# Fitting an antibody to the helices and tail of a Cro/CI family protein

A binding site that mixes hydrocarbon with charge poses a double problem: the binder must cover the nonpolar side chains without leaving polar groups stripped of water and unpaired. The target here, a predicted Cro/CI family transcriptional regulator from Desulfobacteraceae (possibly one domain of it), presents such a mixture on its helices and loops.

Target sequence: MQDMDDFIIEQLKENPGLIPDLLRDTLQDLNSEDDNFKSLMKTIFYITKSKDGGVSELARKTGLTRQSLYRMFKKGNPTLKTLVSILNGLGVRLEIKAIHG

The binder is an antibody Fv, made of heavy chain (HC) and light chain (LC) variable domains.

Starting design: VH: EVQLQESGPSLVKPSQTLSLTCSVTGDSINPDEPSWIRKFPGNKLEYMGYIDYDGSTYYHPSLKSRISITRDTSKNQHYLQLSSVTTEDTATYYCANYRLSYWGEGTLVTVSA VL: DIVLTQSPATLSVTPGDSVSLSCRASQSIGFVIHWYQQKSHESPRLLIKYLVLLRSGIPSRFSGSGSGTDFTLSINSVETEDFGMYFCQQSLQLPWTFGGGTKLEIK

Here is the predicted structure of the unmutated complex.
Amino acid sequence: MQDMDDFIIEQLKENPGLIPDLLRDTLQDLNSEDDNFKSLMKTIFYITKSKDGGVSELARKTGLTRQSLYRMFKKGNPTLKTLVSILNGLGVRLEIKAIHG
Amino acid sequence: EVQLQESGPSLVKPSQTLSLTCSVTGDSINPDEPSWIRKFPGNKLEYMGYIDYDGSTYYHPSLKSRISITRDTSKNQHYLQLSSVTTEDTATYYCANYRLSYWGEGTLVTVSA
Amino acid sequence: DIVLTQSPATLSVTPGDSVSLSCRASQSIGFVIHWYQQKSHESPRLLIKYLVLLRSGIPSRFSGSGSGTDFTLSINSVETEDFGMYFCQQSLQLPWTFGGGTKLEIK
Repeated sequence: MQDMDDFIIEQLKENPGLIPDLLRDTLQDLNSEDDNFKSLMKTIFYITKSKDGGVSELARKTGLTRQSLYRMFKKGNPTLKTLVSILNGLGVRLEIKAIHG
Repeated sequence: EVQLQESGPSLVKPSQTLSLTCSVTGDSINPDEPSWIRKFPGNKLEYMGYIDYDGSTYYHPSLKSRISITRDTSKNQHYLQLSSVTTEDTATYYCANYRLSYWGEGTLVTVSA
Repeated sequence: DIVLTQSPATLSVTPGDSVSLSCRASQSIGFVIHWYQQKSHESPRLLIKYLVLLRSGIPSRFSGSGSGTDFTLSINSVETEDFGMYFCQQSLQLPWTFGGGTKLEIK
């Protein structure tokens, strides 16, 4: 189990282009009838660990404490404000795309 | 909950165009790019293609000359057209979202003289 | 195209047995592998995405493992509702491709 986590983290370090799709898939589950923050928190943890400086650098970029970030990874239900801050700190942003007829 | 439903003729003659409609109903708050997949006799699944939110498309290379995927967002529908069909196009056709996390019930289309 | 080869083609077990279903890729797909279940007269149902992410509502007896080209779907203590077809799918490279399936059937 830990070996698979390390493998995924290394894959994301080598292929950061996978990060947006991975996040979108996890966020899709949040928009389903079934609420599942476990996959989102696991995904954010993998991405954070794949970035240089890990949790410490994310804390610096977001202005959150390391303690707050580890609490978020554990609890699995961040506020929208916190989630946006985390995503920006990881170098991604949310985009809203119009639906055209 | 989101529901996808395929509709169209269940029997098509060789050389005709197969035309299917996917209707999306229910409470969707994150509409995805629609996809089409087919399952041949013998349980082989083939991803056929998708249409993006901006109307751009991807088609499986083996189908590129015969396939068209379009959508009408005002009706919450998307469409599959496959021209010049042969008996080898006999399959169950599914519509799905881009991520393939929601699938329609599927519709069997038989191509027979 | 990336070919996914599933084995065995058929696996006959008694409820309560634990099983492993294999999927091998013709080239590395990293961890970008997804697993589906399809019961008779039903559409495919997504079980696991990205190797390890269990979809909401799927029992925890399902799990995925592997890396690169060699992947496994594990079902701990098979229940009667688990019998059916299982497909792996990769989405690293277009065209996205599916394995040929493993039929899980009652012995």

Every structure and binding change described here is a computational prediction, not an experimental observation. Numbering runs sequentially along each chain rather than following an antibody scheme, and residues without an HC or LC label belong to the target. Each candidate is built on the running best and compared with it. Its substitutions are carried forward only if it takes over that role.

## The light chain and the N-terminal helices

LC Phe31→Trp, in CDR-L1, gives a large predicted loss of binding. The original phenylalanine lies against Ile8, Gln11, Leu12, Leu18 and Leu22, a mostly nonpolar surface well suited to a benzene ring. With tryptophan, no reliable pose emerges, so its contacts cannot be described. The larger indole may simply not fit the space.

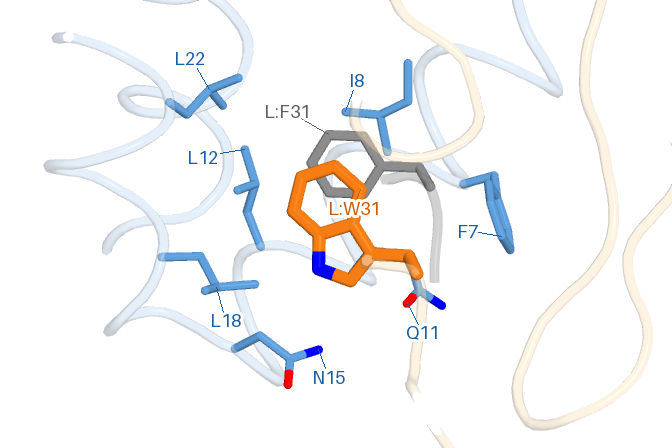
LC Phe31→Trp near Ile8, Gln11, Leu12, Leu18 and Leu22, with the old side chain gray, the new one orange and target residues blue. Dashes in these pictures mark polar contacts in a single prediction; the description keeps to bonds found in a majority of the models.

In CDR-L2, LC Leu51→Asp produces a predicted loss. Leucine rests on Ile8, whereas aspartate only grazes Met4. A carboxylate is costly to dehydrate and offers little to hydrocarbon neighbours, which probably explains the result. A new hydrogen bond from LC Ser56 to the Asp35 backbone does not compensate.

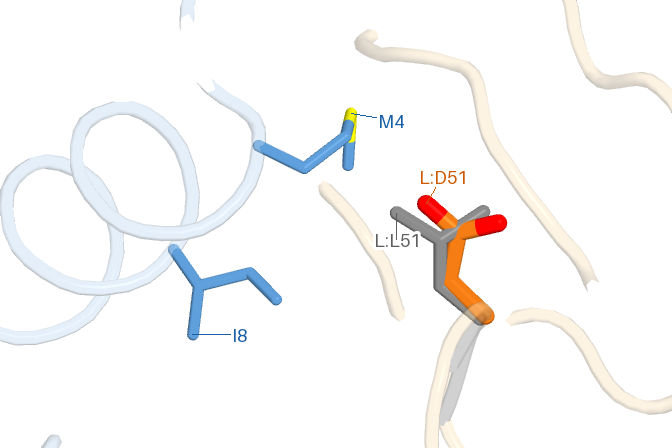
LC Leu51→Asp beside Met4 and Ile8.

## CDR-H1 and the C-terminal tail

HC Asp32→Asn brings a predicted gain and becomes the running best. The aspartate hydrogen-bonds to Gln28, while the asparagine instead lies against His100 in the target's tail. The substitution keeps nearly the same shape but removes a charge and adds a hydrogen-bond donor. A neutral amide may be easier to accommodate near an acidic target, though the exchange of contacts alone does not establish the cause.

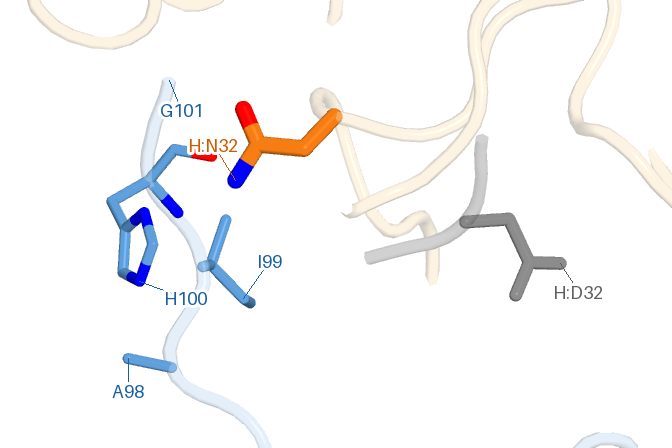
HC Asp32→Asn near Ala98, Ile99, His100 and Gly101, with the old binder laid onto the new pose.

The next candidate combines HC Pro31→Ala with HC Pro34→Val, for a predicted gain that makes it the running best. The proline at HC 31 merely packs against Ile99, but alanine forms a backbone-to-backbone hydrogen bond with it. Nearby, HC Asp27 gains a hydrogen bond to His100, and HC Asn30 gains one to the Ala98 backbone. Neither residue at HC 34 makes a lasting target contact.

Proline lacks a backbone NH and restricts the chain's conformation, so replacing it plausibly lets the loop lie along the tail. Because both prolines change together, neither substitution can claim the gain alone.

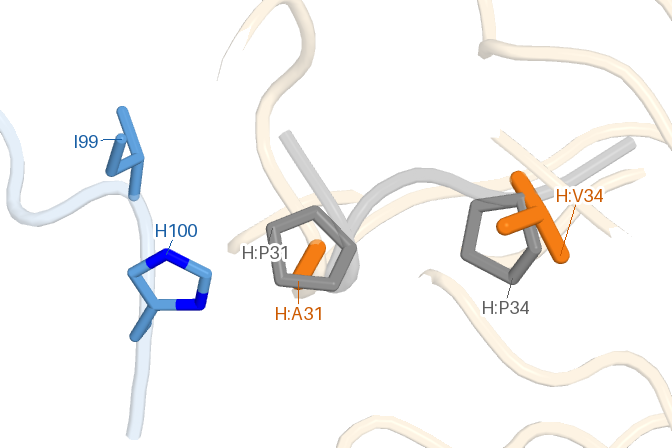
HC Pro31→Ala and HC Pro34→Val, shown with Ile99 and His100.

## Side-chain shape along the helices

A predicted loss follows LC Leu51→Val. In the running best, leucine spans Met4, Phe7 and Ile8, but the shorter valine reaches only Met4. Although LC Lys49 picks up a salt bridge with Asp25, the reduced packing appears to matter more. Taken with the aspartate result, this suggests that the position needs reach as well as nonpolar character.

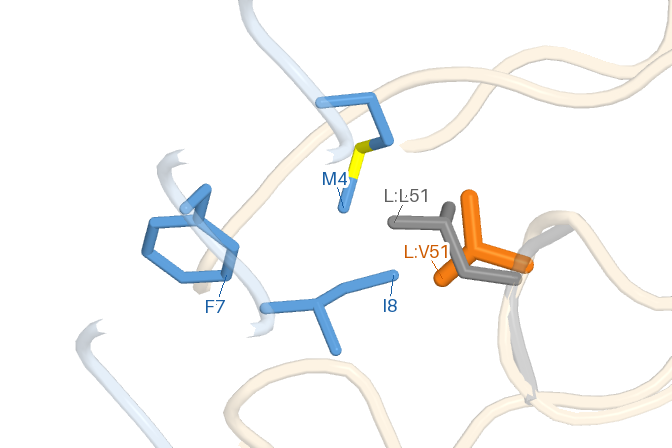
LC Leu51→Val against Met4, Phe7 and Ile8.

Pairing HC Tyr98→Phe with LC Phe31→Arg leads to a large predicted loss. HC Tyr98, in CDR-H3, has no persistent target contact, whereas LC Phe31 covers Ile8, Gln11, Leu12 and Leu22. The candidate yields no dependable pose. Putting a charged guanidinium group on that nonpolar patch is the likelier cause, but an indirect effect of removing the tyrosine hydroxyl cannot be excluded.

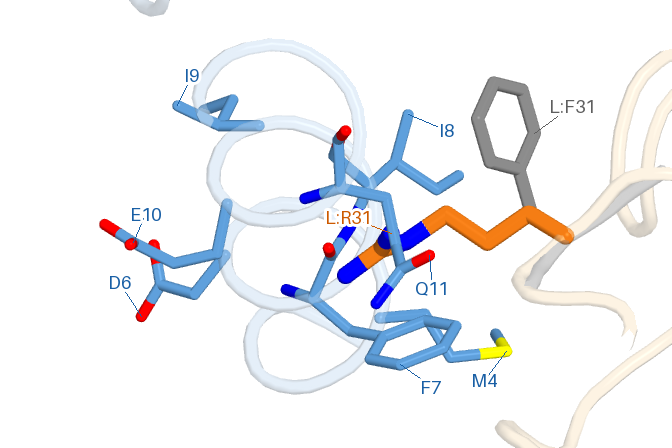
LC Phe31→Arg near Phe7, Ile8 and Gln11, with the variant laid onto the earlier design's pose.

LC Tyr50→Met, in CDR-L2, also results in a large predicted loss. Tyrosine packs against Leu22 and Asp25 and hydrogen-bonds to the latter, serving both a nonpolar neighbour and an acidic one. Methionine retains only the Leu22 contact, and HC Thr73 also loses touch with Gly101. The likely shortcoming is that methionine has neither a flat ring nor a donor for the aspartate.

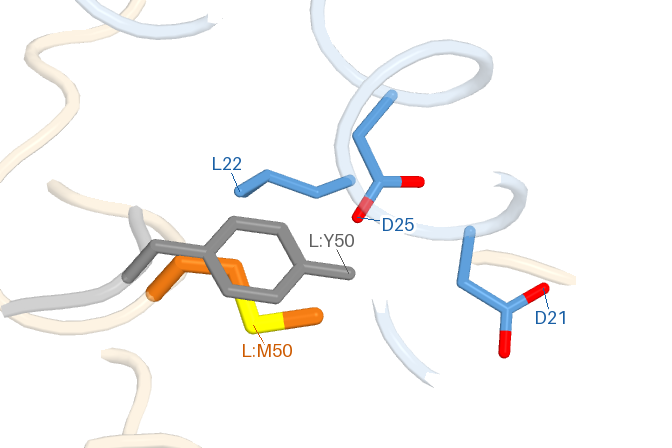
LC Tyr50→Met beside Asp21, Leu22 and Asp25.

With LC Phe31→Leu, the outcome is a predicted loss. Leucine keeps the contacts with Ile8 and Gln11 but gives up Leu12 and Leu22. Packing also falls away in CDR-L2, between LC Leu51 and Ile8, LC Val52 and Tyr46, and LC Leu53 and Ser39. Since both smaller and larger replacements fare worse, phenylalanine seems closely matched to this space and may help seat the neighbouring loop.

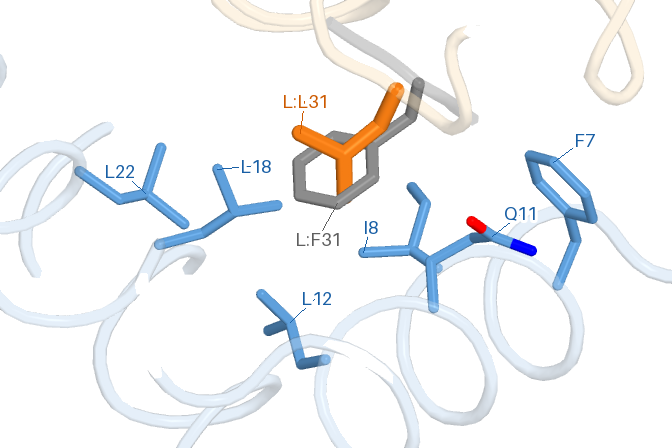
LC Phe31→Leu among Phe7, Ile8, Gln11, Leu12, Leu18 and Leu22.

## The borders of the site

Back in CDR-H1, HC Asn30→Met causes a predicted loss. Asparagine hydrogen-bonds to the Ala98 backbone and packs against Ile99, while methionine only brushes Gln28. The hydrogen bonds from HC Ala31 to Ile99 and from HC Asp27 to His100 disappear too, as does the HC Thr73 contact with Gly101. New packing of HC Ile29 on Ile99 and a salt bridge from LC Lys49 to Asp25 do not make up the difference. The small amide probably holds the loop in register with the tail.

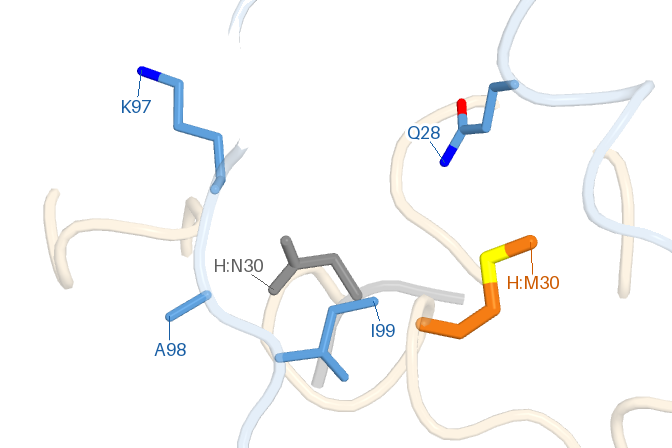
HC Asn30→Met near Gln28, Lys97, Ala98 and Ile99.

LC Gly30→Met together with LC Tyr50→His leaves predicted binding essentially unchanged, and the running best stands. Where glycine scarcely meets Phe7 and Gln11, methionine packs against Gln11, Asn15 and Leu18. Histidine reproduces the tyrosine's packing on Leu22 and Asp25 and its hydrogen bond to Asp25. Elsewhere, LC Lys49 gains the Asp25 salt bridge and LC Val32 loses Leu18.

A ring bearing a donor thus appears able to do the tyrosine's job. The substitutions are not tested separately, however, so a benefit from one could conceal a cost from the other.

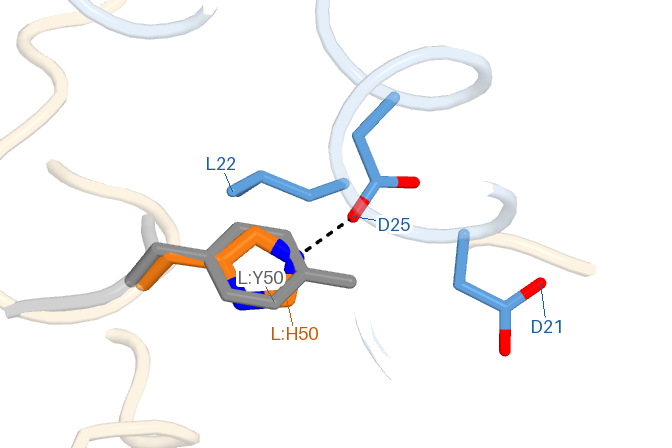
LC Tyr50→His beside Asp21, Leu22 and Asp25.

There is no appreciable predicted change with LC Ser56→Gln, which is not retained. Serine, at the end of CDR-L2, skims Asn31, Glu33, Asp35 and Asn36. The longer glutamine settles against Asp35 without adding a hydrogen bond. Contact with this polar loop may offer little that water does not already provide.

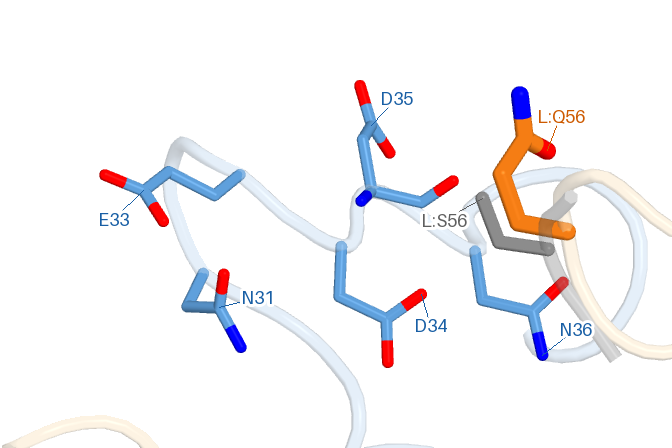
LC Ser56→Gln near Asn31, Glu33, Asp35 and Asn36.

LC Gly30→Tyr delivers a predicted gain and is carried forward as the running best. In place of glycine's marginal contacts with Phe7 and Gln11, the ring lies against Asn15 and Leu18. This comes despite lost packing of LC Val32 on Leu18 and LC Ser67 on Phe7. Tyrosine plausibly suits this border because it can cover a leucine while remaining compatible with polar surroundings. Methionine reaches the same area in its paired candidate, so the benefit need not be unique to a ring.

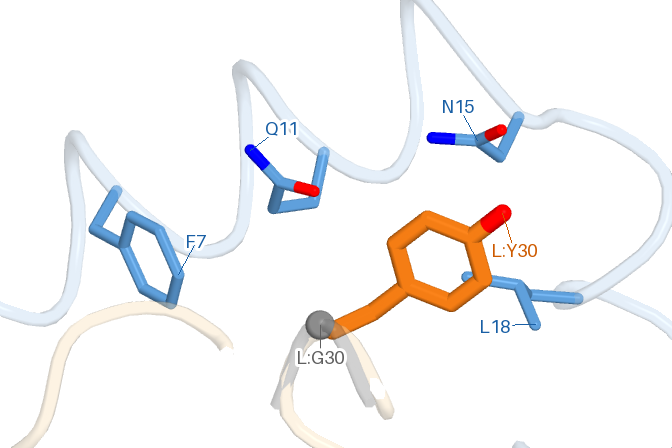
LC Gly30→Tyr with Phe7, Gln11, Asn15 and Leu18.

## CDR-L2 and its interplay with CDR-H1

The combination of HC Asn32→Phe and LC Leu51→Phe gives a predicted loss. In the running best, HC Asn32 hydrogen-bonds to the Ala98 backbone, and its replacement packs on Ile99 instead. HC Asn30 loses its hold on Ala98 and Ile99, and HC Ala31 loses its backbone bond. On the light chain, the new ring adds Met4 to leucine's contacts with Phe7 and Ile8, and LC Ser67 regains Phe7. The damage therefore seems to lie at the tail, although the pairing leaves the value of phenylalanine at LC 51 unresolved.

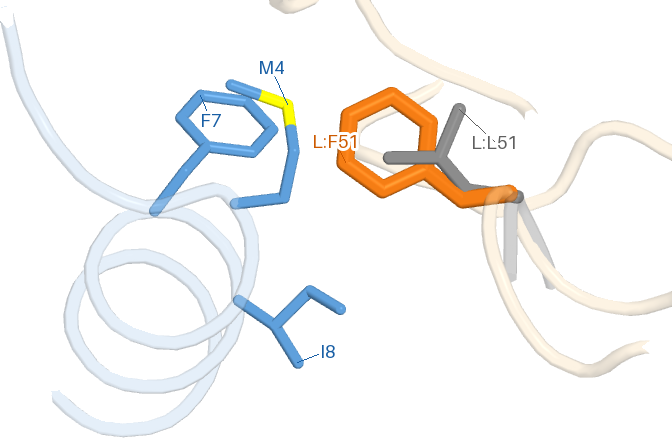
LC Leu51→Phe against Met4, Phe7 and Ile8.

HC Ile29→Val with LC Tyr50→Asp likewise amounts to a predicted loss. The isoleucine only just reaches Ile99, and valine makes no stable contact. Aspartate at LC 50 still touches Leu22 but abandons Asp25, whose like charge should repel it. At the tail, HC Asn32 gains packing on Ile99, while HC Asn30 loses Ala98 and Ile99 and HC Ala31 loses its backbone bond. Either substitution could contribute.

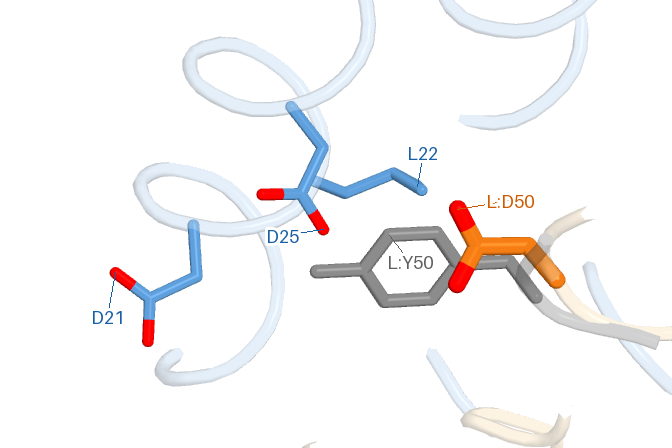
LC Tyr50→Asp beside Asp21, Leu22 and Asp25.

Tried again, now on the running best containing LC Tyr30, LC Tyr50→Met yields a predicted loss, less severe than before. Methionine once more keeps Leu22 and forfeits both the packing and the hydrogen bond with Asp25. The repetition supports a role for that aspartate, but the local contacts do not explain the milder penalty.

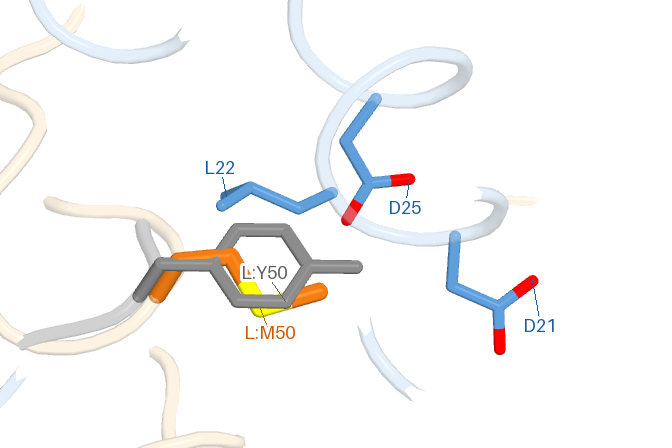
LC Tyr50→Met near Asp21, Leu22 and Asp25.

For LC Tyr50→Arg, the result is a predicted loss. A positive charge might seem a natural partner for Asp25, yet arginine drops the tyrosine's contacts with it, keeping Leu22 and hydrogen-bonding to Thr26 instead. The pose shifts. HC Ile29 now packs on Ile99 and HC Asn32 bonds to its backbone, but the tail contacts of HC Asn30 and the backbone bond of HC Ala31 are lost. Where a donor sits appears to matter more than whether it carries a complementary charge.

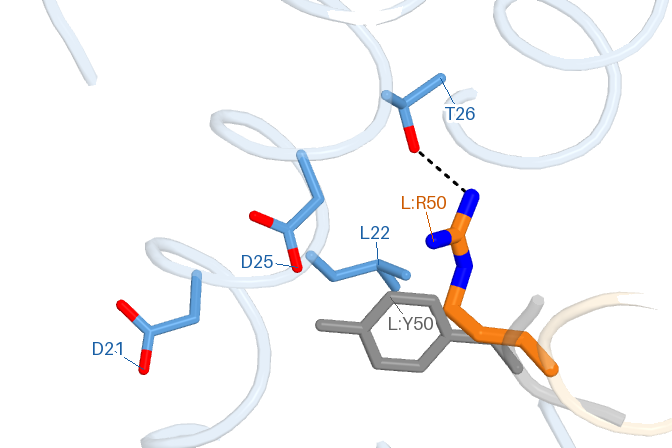
LC Tyr50→Arg with Asp21, Leu22, Asp25 and Thr26.

Combining HC Asn30→Tyr with LC Leu53→Gln ends in a predicted loss. The tyrosine hydrogen-bonds to the Gln28 backbone, giving up asparagine's contacts with Ala98 and Ile99. The glutamine exchanges leucine's packing on Ser39 and Lys42 for a hydrogen bond to Thr43. HC Ile29 gains Ile99 and LC Tyr30 bonds to Asn15, but HC Ala31 loses its backbone bond and LC Val52 loses Tyr46. The new interactions seem poor replacements for the old, though the cost cannot be divided between the substitutions.

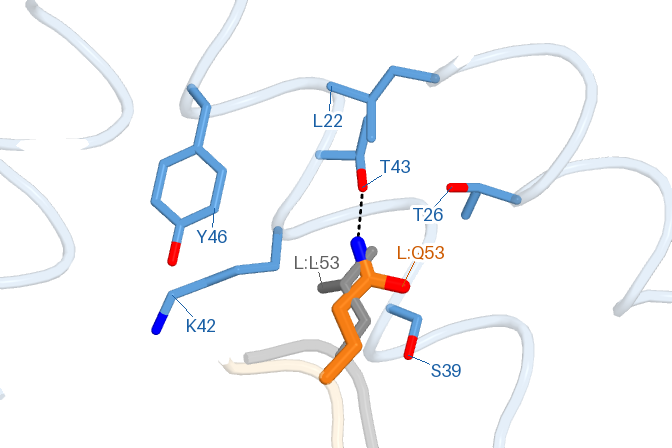
LC Leu53→Gln near Ser39, Lys42, Thr43 and Tyr46.

## What the target asks of a binder

The best design overall carries HC Pro31→Ala, HC Asp32→Asn, HC Pro34→Val and LC Gly30→Tyr. It shows a large predicted gain over the start, with a confidently modelled interface.

Final design: VH: EVQLQESGPSLVKPSQTLSLTCSVTGDSINANEVSWIRKFPGNKLEYMGYIDYDGSTYYHPSLKSRISITRDTSKNQHYLQLSSVTTEDTATYYCANYRLSYWGEGTLVTVSA VL: DIVLTQSPATLSVTPGDSVSLSCRASQSIYFVIHWYQQKSHESPRLLIKYLVLLRSGIPSRFSGSGSGTDFTLSINSVETEDFGMYFCQQSLQLPWTFGGGTKLEIK

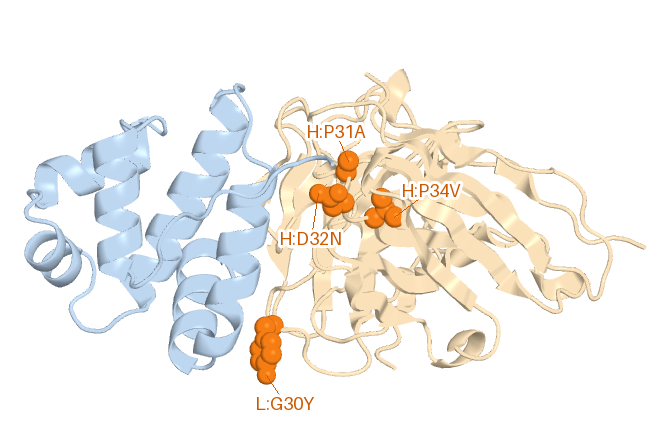
The whole final complex, with the target pale blue, the binder pale orange and the side chains that differ from the start as orange spheres.

On the nonpolar helical surface, the predictions favor phenylalanine at LC 31, covering Ile8, Leu12, Leu18 and Leu22, and tyrosine at LC 30, extending the cover toward Asn15. LC 51 suits a nonpolar side chain with leucine's reach to Phe7 and Ile8. LC Val52 and LC Leu53 continue the packing toward Tyr46, Ser39 and Lys42.

Where Leu22 meets Asp25, the predictions favor a ring with a hydrogen-bond donor at LC 50: tyrosine, or possibly histidine. Beside it, LC Lys49 pairs with Asp25 and Asp29. Along the tail, they favor small neutral residues, with asparagines at HC 30 and HC 32 bonding to the Ala98 backbone and alanine at HC 31 pairing with the backbone of Ile99.

The changes to avoid, on these predictions, are charge on the nonpolar patch, a larger or smaller side chain at LC 31, a shorter one at LC 51, loss of the Asp25 contact at LC 50, and bulky residues that displace CDR-H1 from the tail's backbone.